Engineer: The target is the hydrolase TatD from Gammaproteobacteria: MKFTDSHCHLDFNAFTPKGSASTNLLLEQCAKESIHQIIVPAVRPDNWQNVLSLAHHNKNQPLSGCNVFACLGIHPWFLEGLAQKNLDDLAQKIVENKTQIIAIGEAGLDGVIAKQQDNINQQMLFFEFQLNLAQQHQLPIIVHHRRTHNETITLLKQVKVSRGGIIHAFSGSYQQACQYIDLGFKLGIGGTITYPRAEKTIKAIKRLPLSSLVLETDAPSMPLNGFQGEDNSPLRVIDVFEKLAELRQESKEEIAEKIEDNISTLFQLAQR
The starting nanobody, numbered sequentially, is: EVQLVESGGGLVQAGGSLRLSCVASGIKSLSPFNAWYRQPPGNERDWVATIMDDYTSYADSVKGRFTVSRDNAKNTLYLQMNSLEPEDTATYYCWDDFLDIWGQGTLVTVSS
All structures and effects on binding here are model predictions, with nothing measured.

The first variant is D97E in the binder's CDR3, where aspartate forms a salt bridge with the target's R146. What does a longer acid do?

Analyst: It is expected to reduce affinity. E97 keeps the bridge and packs against target W77 and R146, while binder V2 leaves target Q228. The extra flexibility may cost more than the packing returns.

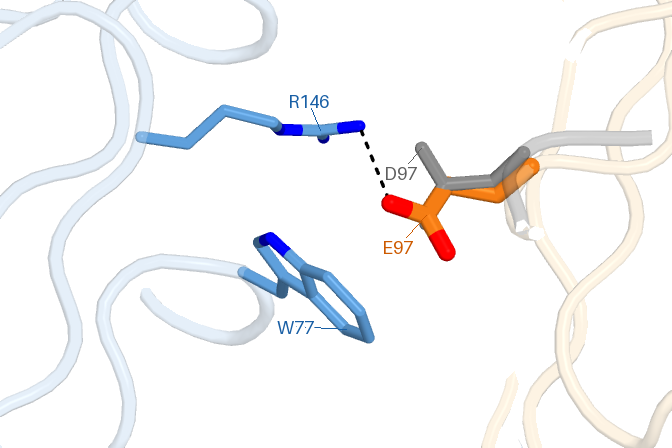
D97E near W77 and R146, with the old side chain gray, the new one orange and target residues blue. Each close-up shows one of several predicted models, with close polar atoms joined by dashes; the text counts only contacts that most of the models share.

Engineer: So the starting design remains our template. What about P32V in CDR1, where proline rests against target F12 and S221?

Analyst: The change is predicted to be tolerated, with no clear gain, so the template stays. Valine contacts target P220 instead, suggesting that either compact, nonpolar side chain can find a surface here.

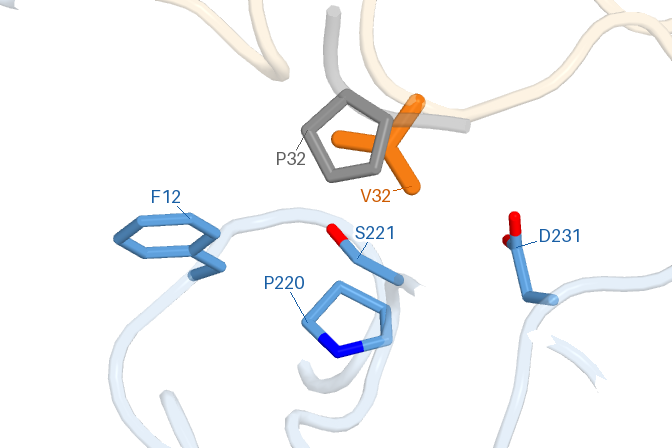
P32V with target F12, P220, S221 and D231.

Engineer: And T56N in CDR2? The threonine only grazes target E80.

Analyst: Predicted affinity is about the same, and we keep threonine. Asparagine makes no lasting target contact, so this position probably contributes little.

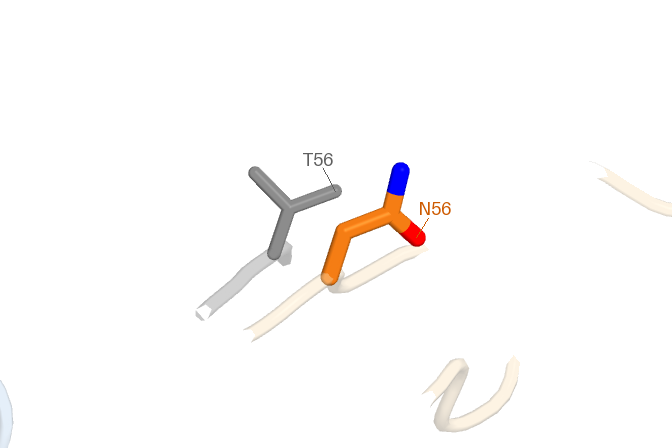
T56N, with no target residue close enough to show.

Engineer: Next come Y55F and S57L in CDR2, with D100T in CDR3. Y55 lies against target F78 and hydrogen-bonds to E80's backbone, S57 bonds to target E80 and Q117, and D100 has no stable partner.

Analyst: They come out level in the prediction and are not adopted. The binder shifts: F55 packs against target F12, R44 and F78, L57 meets Q117, and T100 brushes R147 and R197. Added packing may offset the lost hydrogen bonds.

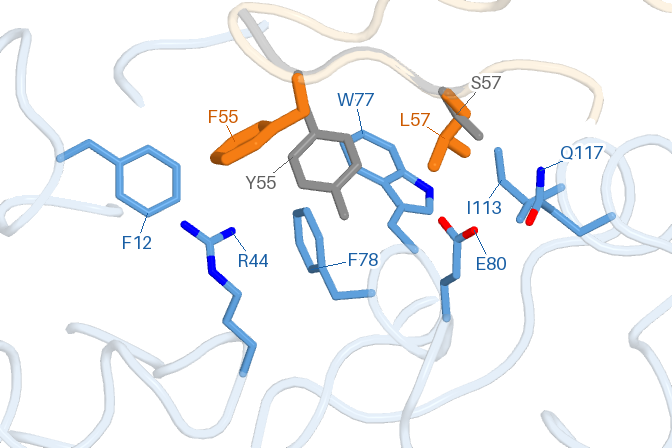
Y55F and S57L, with the old binder overlaid on the new pose, near target F12, R44, F78, E80 and Q117.

Engineer: What happens with F33P? This CDR1 phenylalanine sits against target W77 and I113.

Analyst: That is expected to hurt. Proline touches only W77, the pose moves, and binder M52 loses its own contact with W77. A large aromatic ring probably spans this hydrophobic patch better, and proline may also distort the loop.

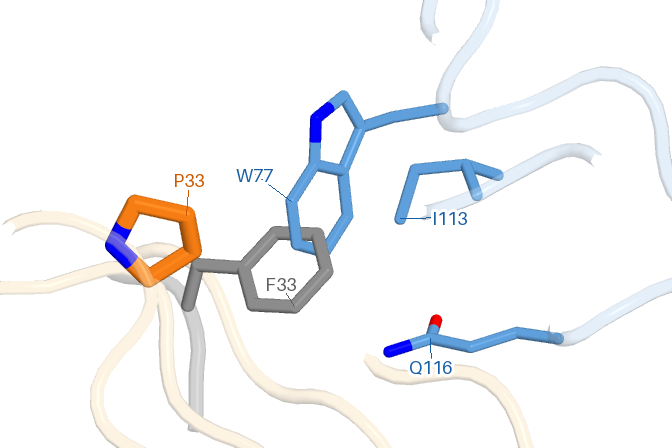
F33P with target W77, I113 and Q116.

Engineer: Suppose we combine F33V, Y55R and F98Y. That replaces the rings touching target W77 and I113, F78 and E80, and, from CDR3, M222.

Analyst: This variant falls far behind in the prediction. No reliable binding pose emerges, so contacts cannot explain it. Disturbing three aromatic contacts at once is a plausible cause, but no single mutation can be blamed.

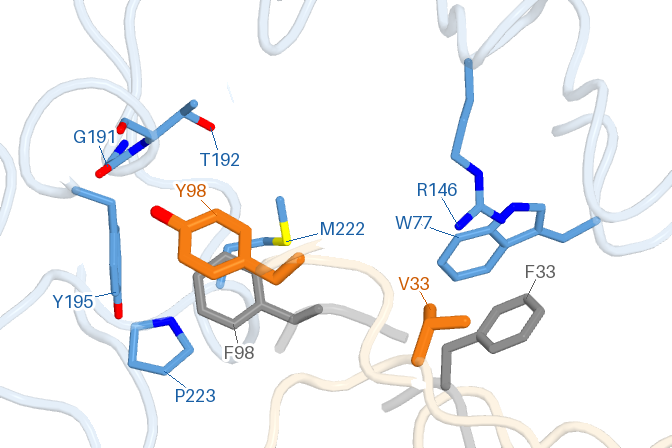
F98Y and F33V near target W77, R146, Y195 and M222.

Engineer: How about K28R, D53E and S57A? In CDR1, K28 makes a backbone hydrogen bond with target G229 and touches E230. In CDR2, D53 packs against target F12 and pairs with R44, while S57 bonds to E80 and Q117.

Analyst: Little change in affinity is expected, and the template stands. R28 and A57 only skim the old partners. E53 keeps F12 and trades the salt bridge for hydrogen bonds to target N13 and its backbone. Gains and losses may be cancelling.

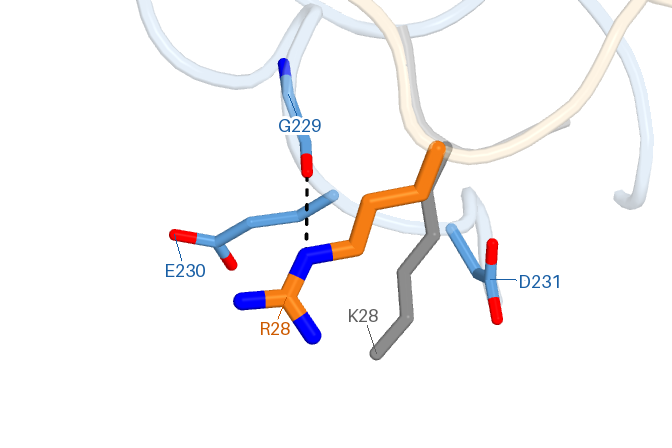
K28R beside target G229, E230 and D231.

Engineer: Now take K28I, P32V and D97Y. The original residues contact target G229 and E230, F12 and S221, and R146, respectively.

Analyst: Together they are expected to enhance affinity, and this becomes the template. Y97 packs against target W77, D110 and R146, hydrogen-bonds to W77, D110 and H144, and bonds to R146 through its backbone. Binder D100 now forms salt bridges with R146 and R147. V32 rests on P220 and S221, while I28 hardly reaches G229.

Tyrosine seems well suited, offering a ring for packing and a hydroxyl for polar partners while D100 takes over the charge pairing. P32V was neutral alone, but neither D97Y nor K28I is isolated, so the credit belongs to the set.

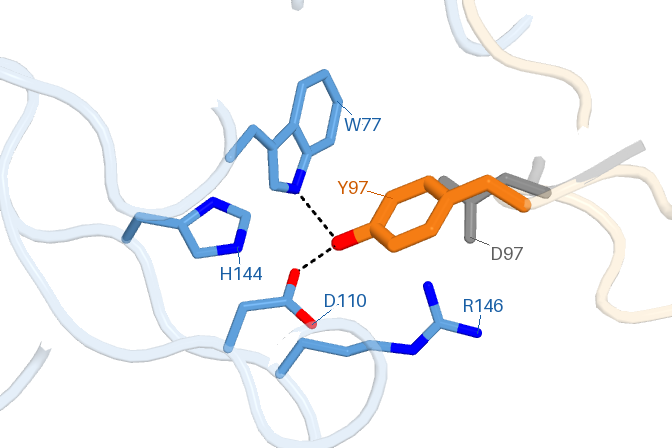
D97Y among target W77, D110, H144 and R146.

Engineer: On that template, what about V32G, Y55M and L99Y? V32 touches target P220 and S221, Y55 now lies against R44 and F78, and L99 in CDR3 just brushes R197.

Analyst: The combination is predicted to be damaging. G32 loses steady contact, M55 packs against target F12, R44 and F78, and Y99 remains marginal. The pose shifts, binder S57 and K63 lose their links to target E80, and Y97 loses its bond to H144. Removing the valine's support may contribute, though the effects cannot be separated.

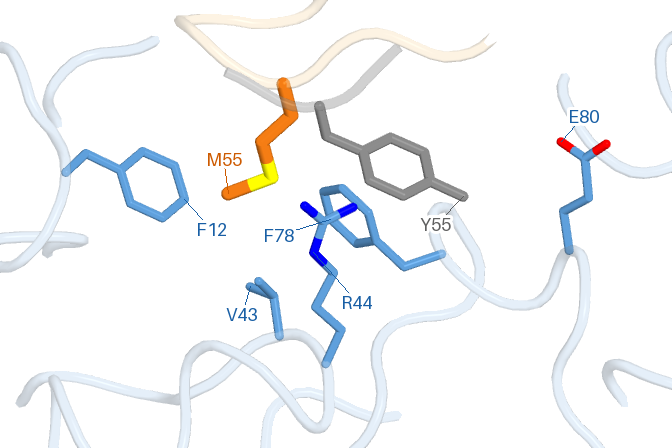
Y55M with target F12, R44, F78 and E80.

Engineer: Consider I27L, Y97I and L99I. I27 in CDR1 packs against target Q228, Y97 engages W77, D110, H144 and R146, and L99 grazes R197.

Analyst: Affinity is expected to drop. L27 scarcely touches Q228, and I99 has no stable partner. I97 retains W77 packing and the backbone bond to R146, but its side chain cannot hydrogen-bond, a likely part of the loss. The binder also shifts, pulling V32 off target P220 and S221, and F33 off I113.

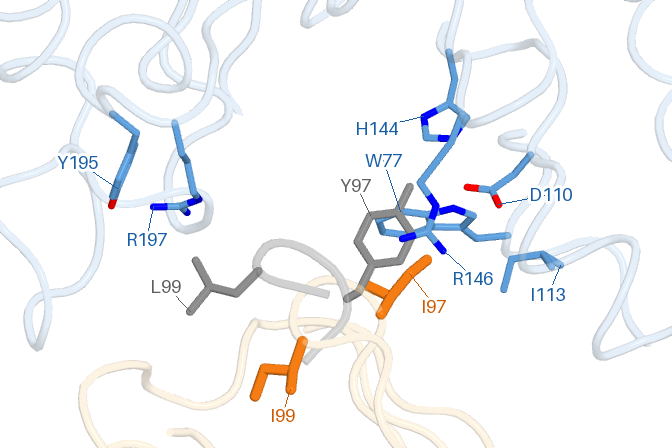
Y97I and L99I near target W77, D110, H144, R146 and R197.

Engineer: What does D53G do alone? In this template, the aspartate packs against target F12 and N13 and bonds to N13's backbone.

Analyst: It comes out behind in the prediction. Glycine holds no steady contact, and farther away, binder K63 loses target E80 and Y97 loses its bond to H144. A side chain here probably helps anchor CDR2.

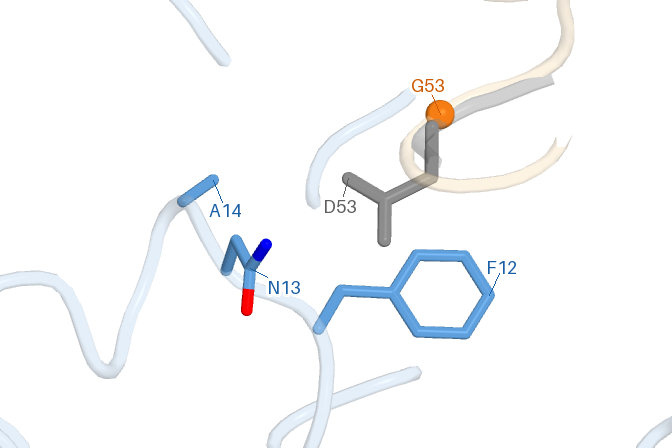
D53G beside target F12, N13 and A14.

Engineer: Then M52Y, Y97W and L99M? M52 in CDR2 rests on target W77 and F78, Y97 holds its network around D110 and H144, and L99 is barely in reach of R197.

Analyst: These are expected to hurt badly, and no dependable pose is found. Two bulkier residues near W77 might crowd the interface, and tryptophan lacks tyrosine's hydroxyl, but without contacts that remains a guess.

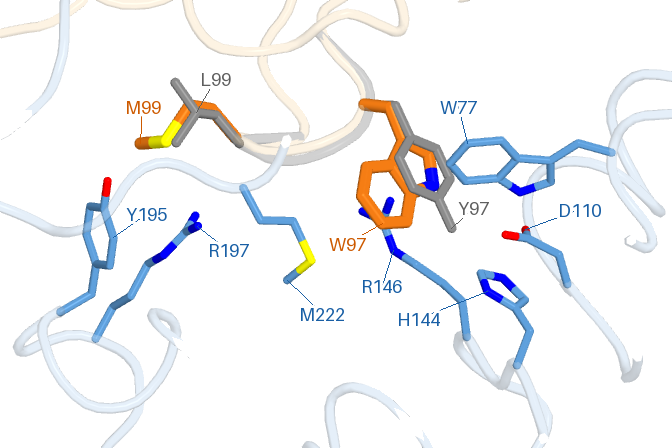
Y97W and L99M near target W77, D110, H144, R146 and R197.

Engineer: And D53E by itself, replacing the aspartate that touches target F12 and N13?

Analyst: It is predicted to be advantageous and joins the template. E53 keeps the F12 packing and the bond to N13's backbone, and adds a hydrogen bond to N13's side chain. Binder M52 gains target I113, while Y55 bonds to E80 and leaves R44. The longer reach probably suits N13. The earlier variant containing D53E came out level, perhaps because its companion mutations or different template masked the benefit.

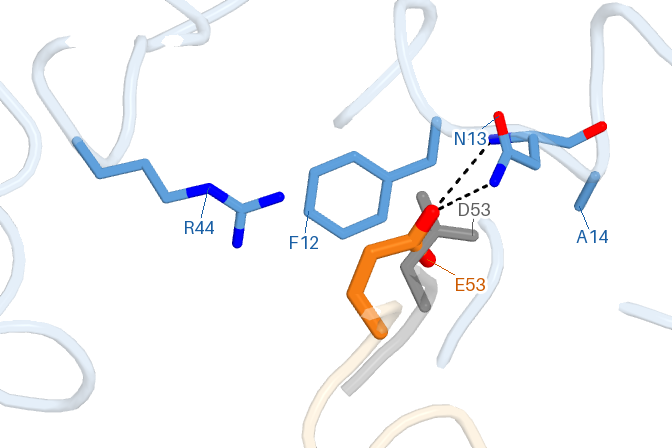
D53E with target F12, N13, A14 and R44.

Engineer: What about L99D? The leucine only brushes target Y195 and R197.

Analyst: It is expected to reduce affinity sharply. D99 forms a salt bridge with R197, but binder M52 loses target I113, S57 its bond to Q117, and Y97 its bond to H144. The new pair may draw the binder away from better contacts, although that hardly explains so large a drop.

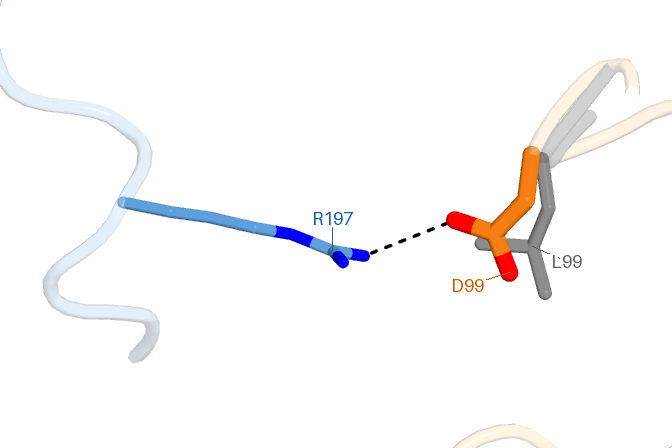
L99D beside target R197, with the old binder overlaid on the new pose.

Engineer: Which design is best overall?

Analyst: The template carrying K28I, P32V, D53E and D97Y, which is far ahead of the start in the prediction and has a confidently modelled interface: EVQLVESGGGLVQAGGSLRLSCVASGIISLSVFNAWYRQPPGNERDWVATIMEDYTSYADSVKGRFTVSRDNAKNTLYLQMNSLEPEDTATYYCWDYFLDIWGQGTLVTVSS

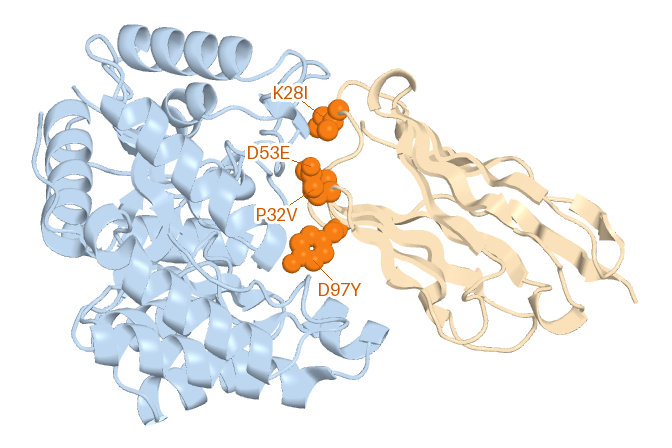
The final complex, with the target pale blue, the binder pale orange and the mutated side chains as orange spheres.

Engineer: What does this target want from a binder?

Analyst: The predictions favor nonpolar packing around target W77, F78 and I113, supplied by binder F33, M52, Y55 and F98, with F98 also reaching M222. They favor tyrosine at binder 97 for packing and hydrogen bonding at target D110 and H144, with acidic D100 facing R146 and R147. Binder 53 does best as glutamate, reaching target N13, and 32 accepts valine or proline. Binder Y37 and T50 bond to target Q116, and S57 and K63 to E80, though S57 can be replaced in neutral combinations.

The predictions argue against proline at binder 33, glycine at 53, glutamate at 97 and aspartate at 99. More tentatively, they disfavor glycine at 32, isoleucine at 97 and added bulk at 52 and 97, all seen only in combination.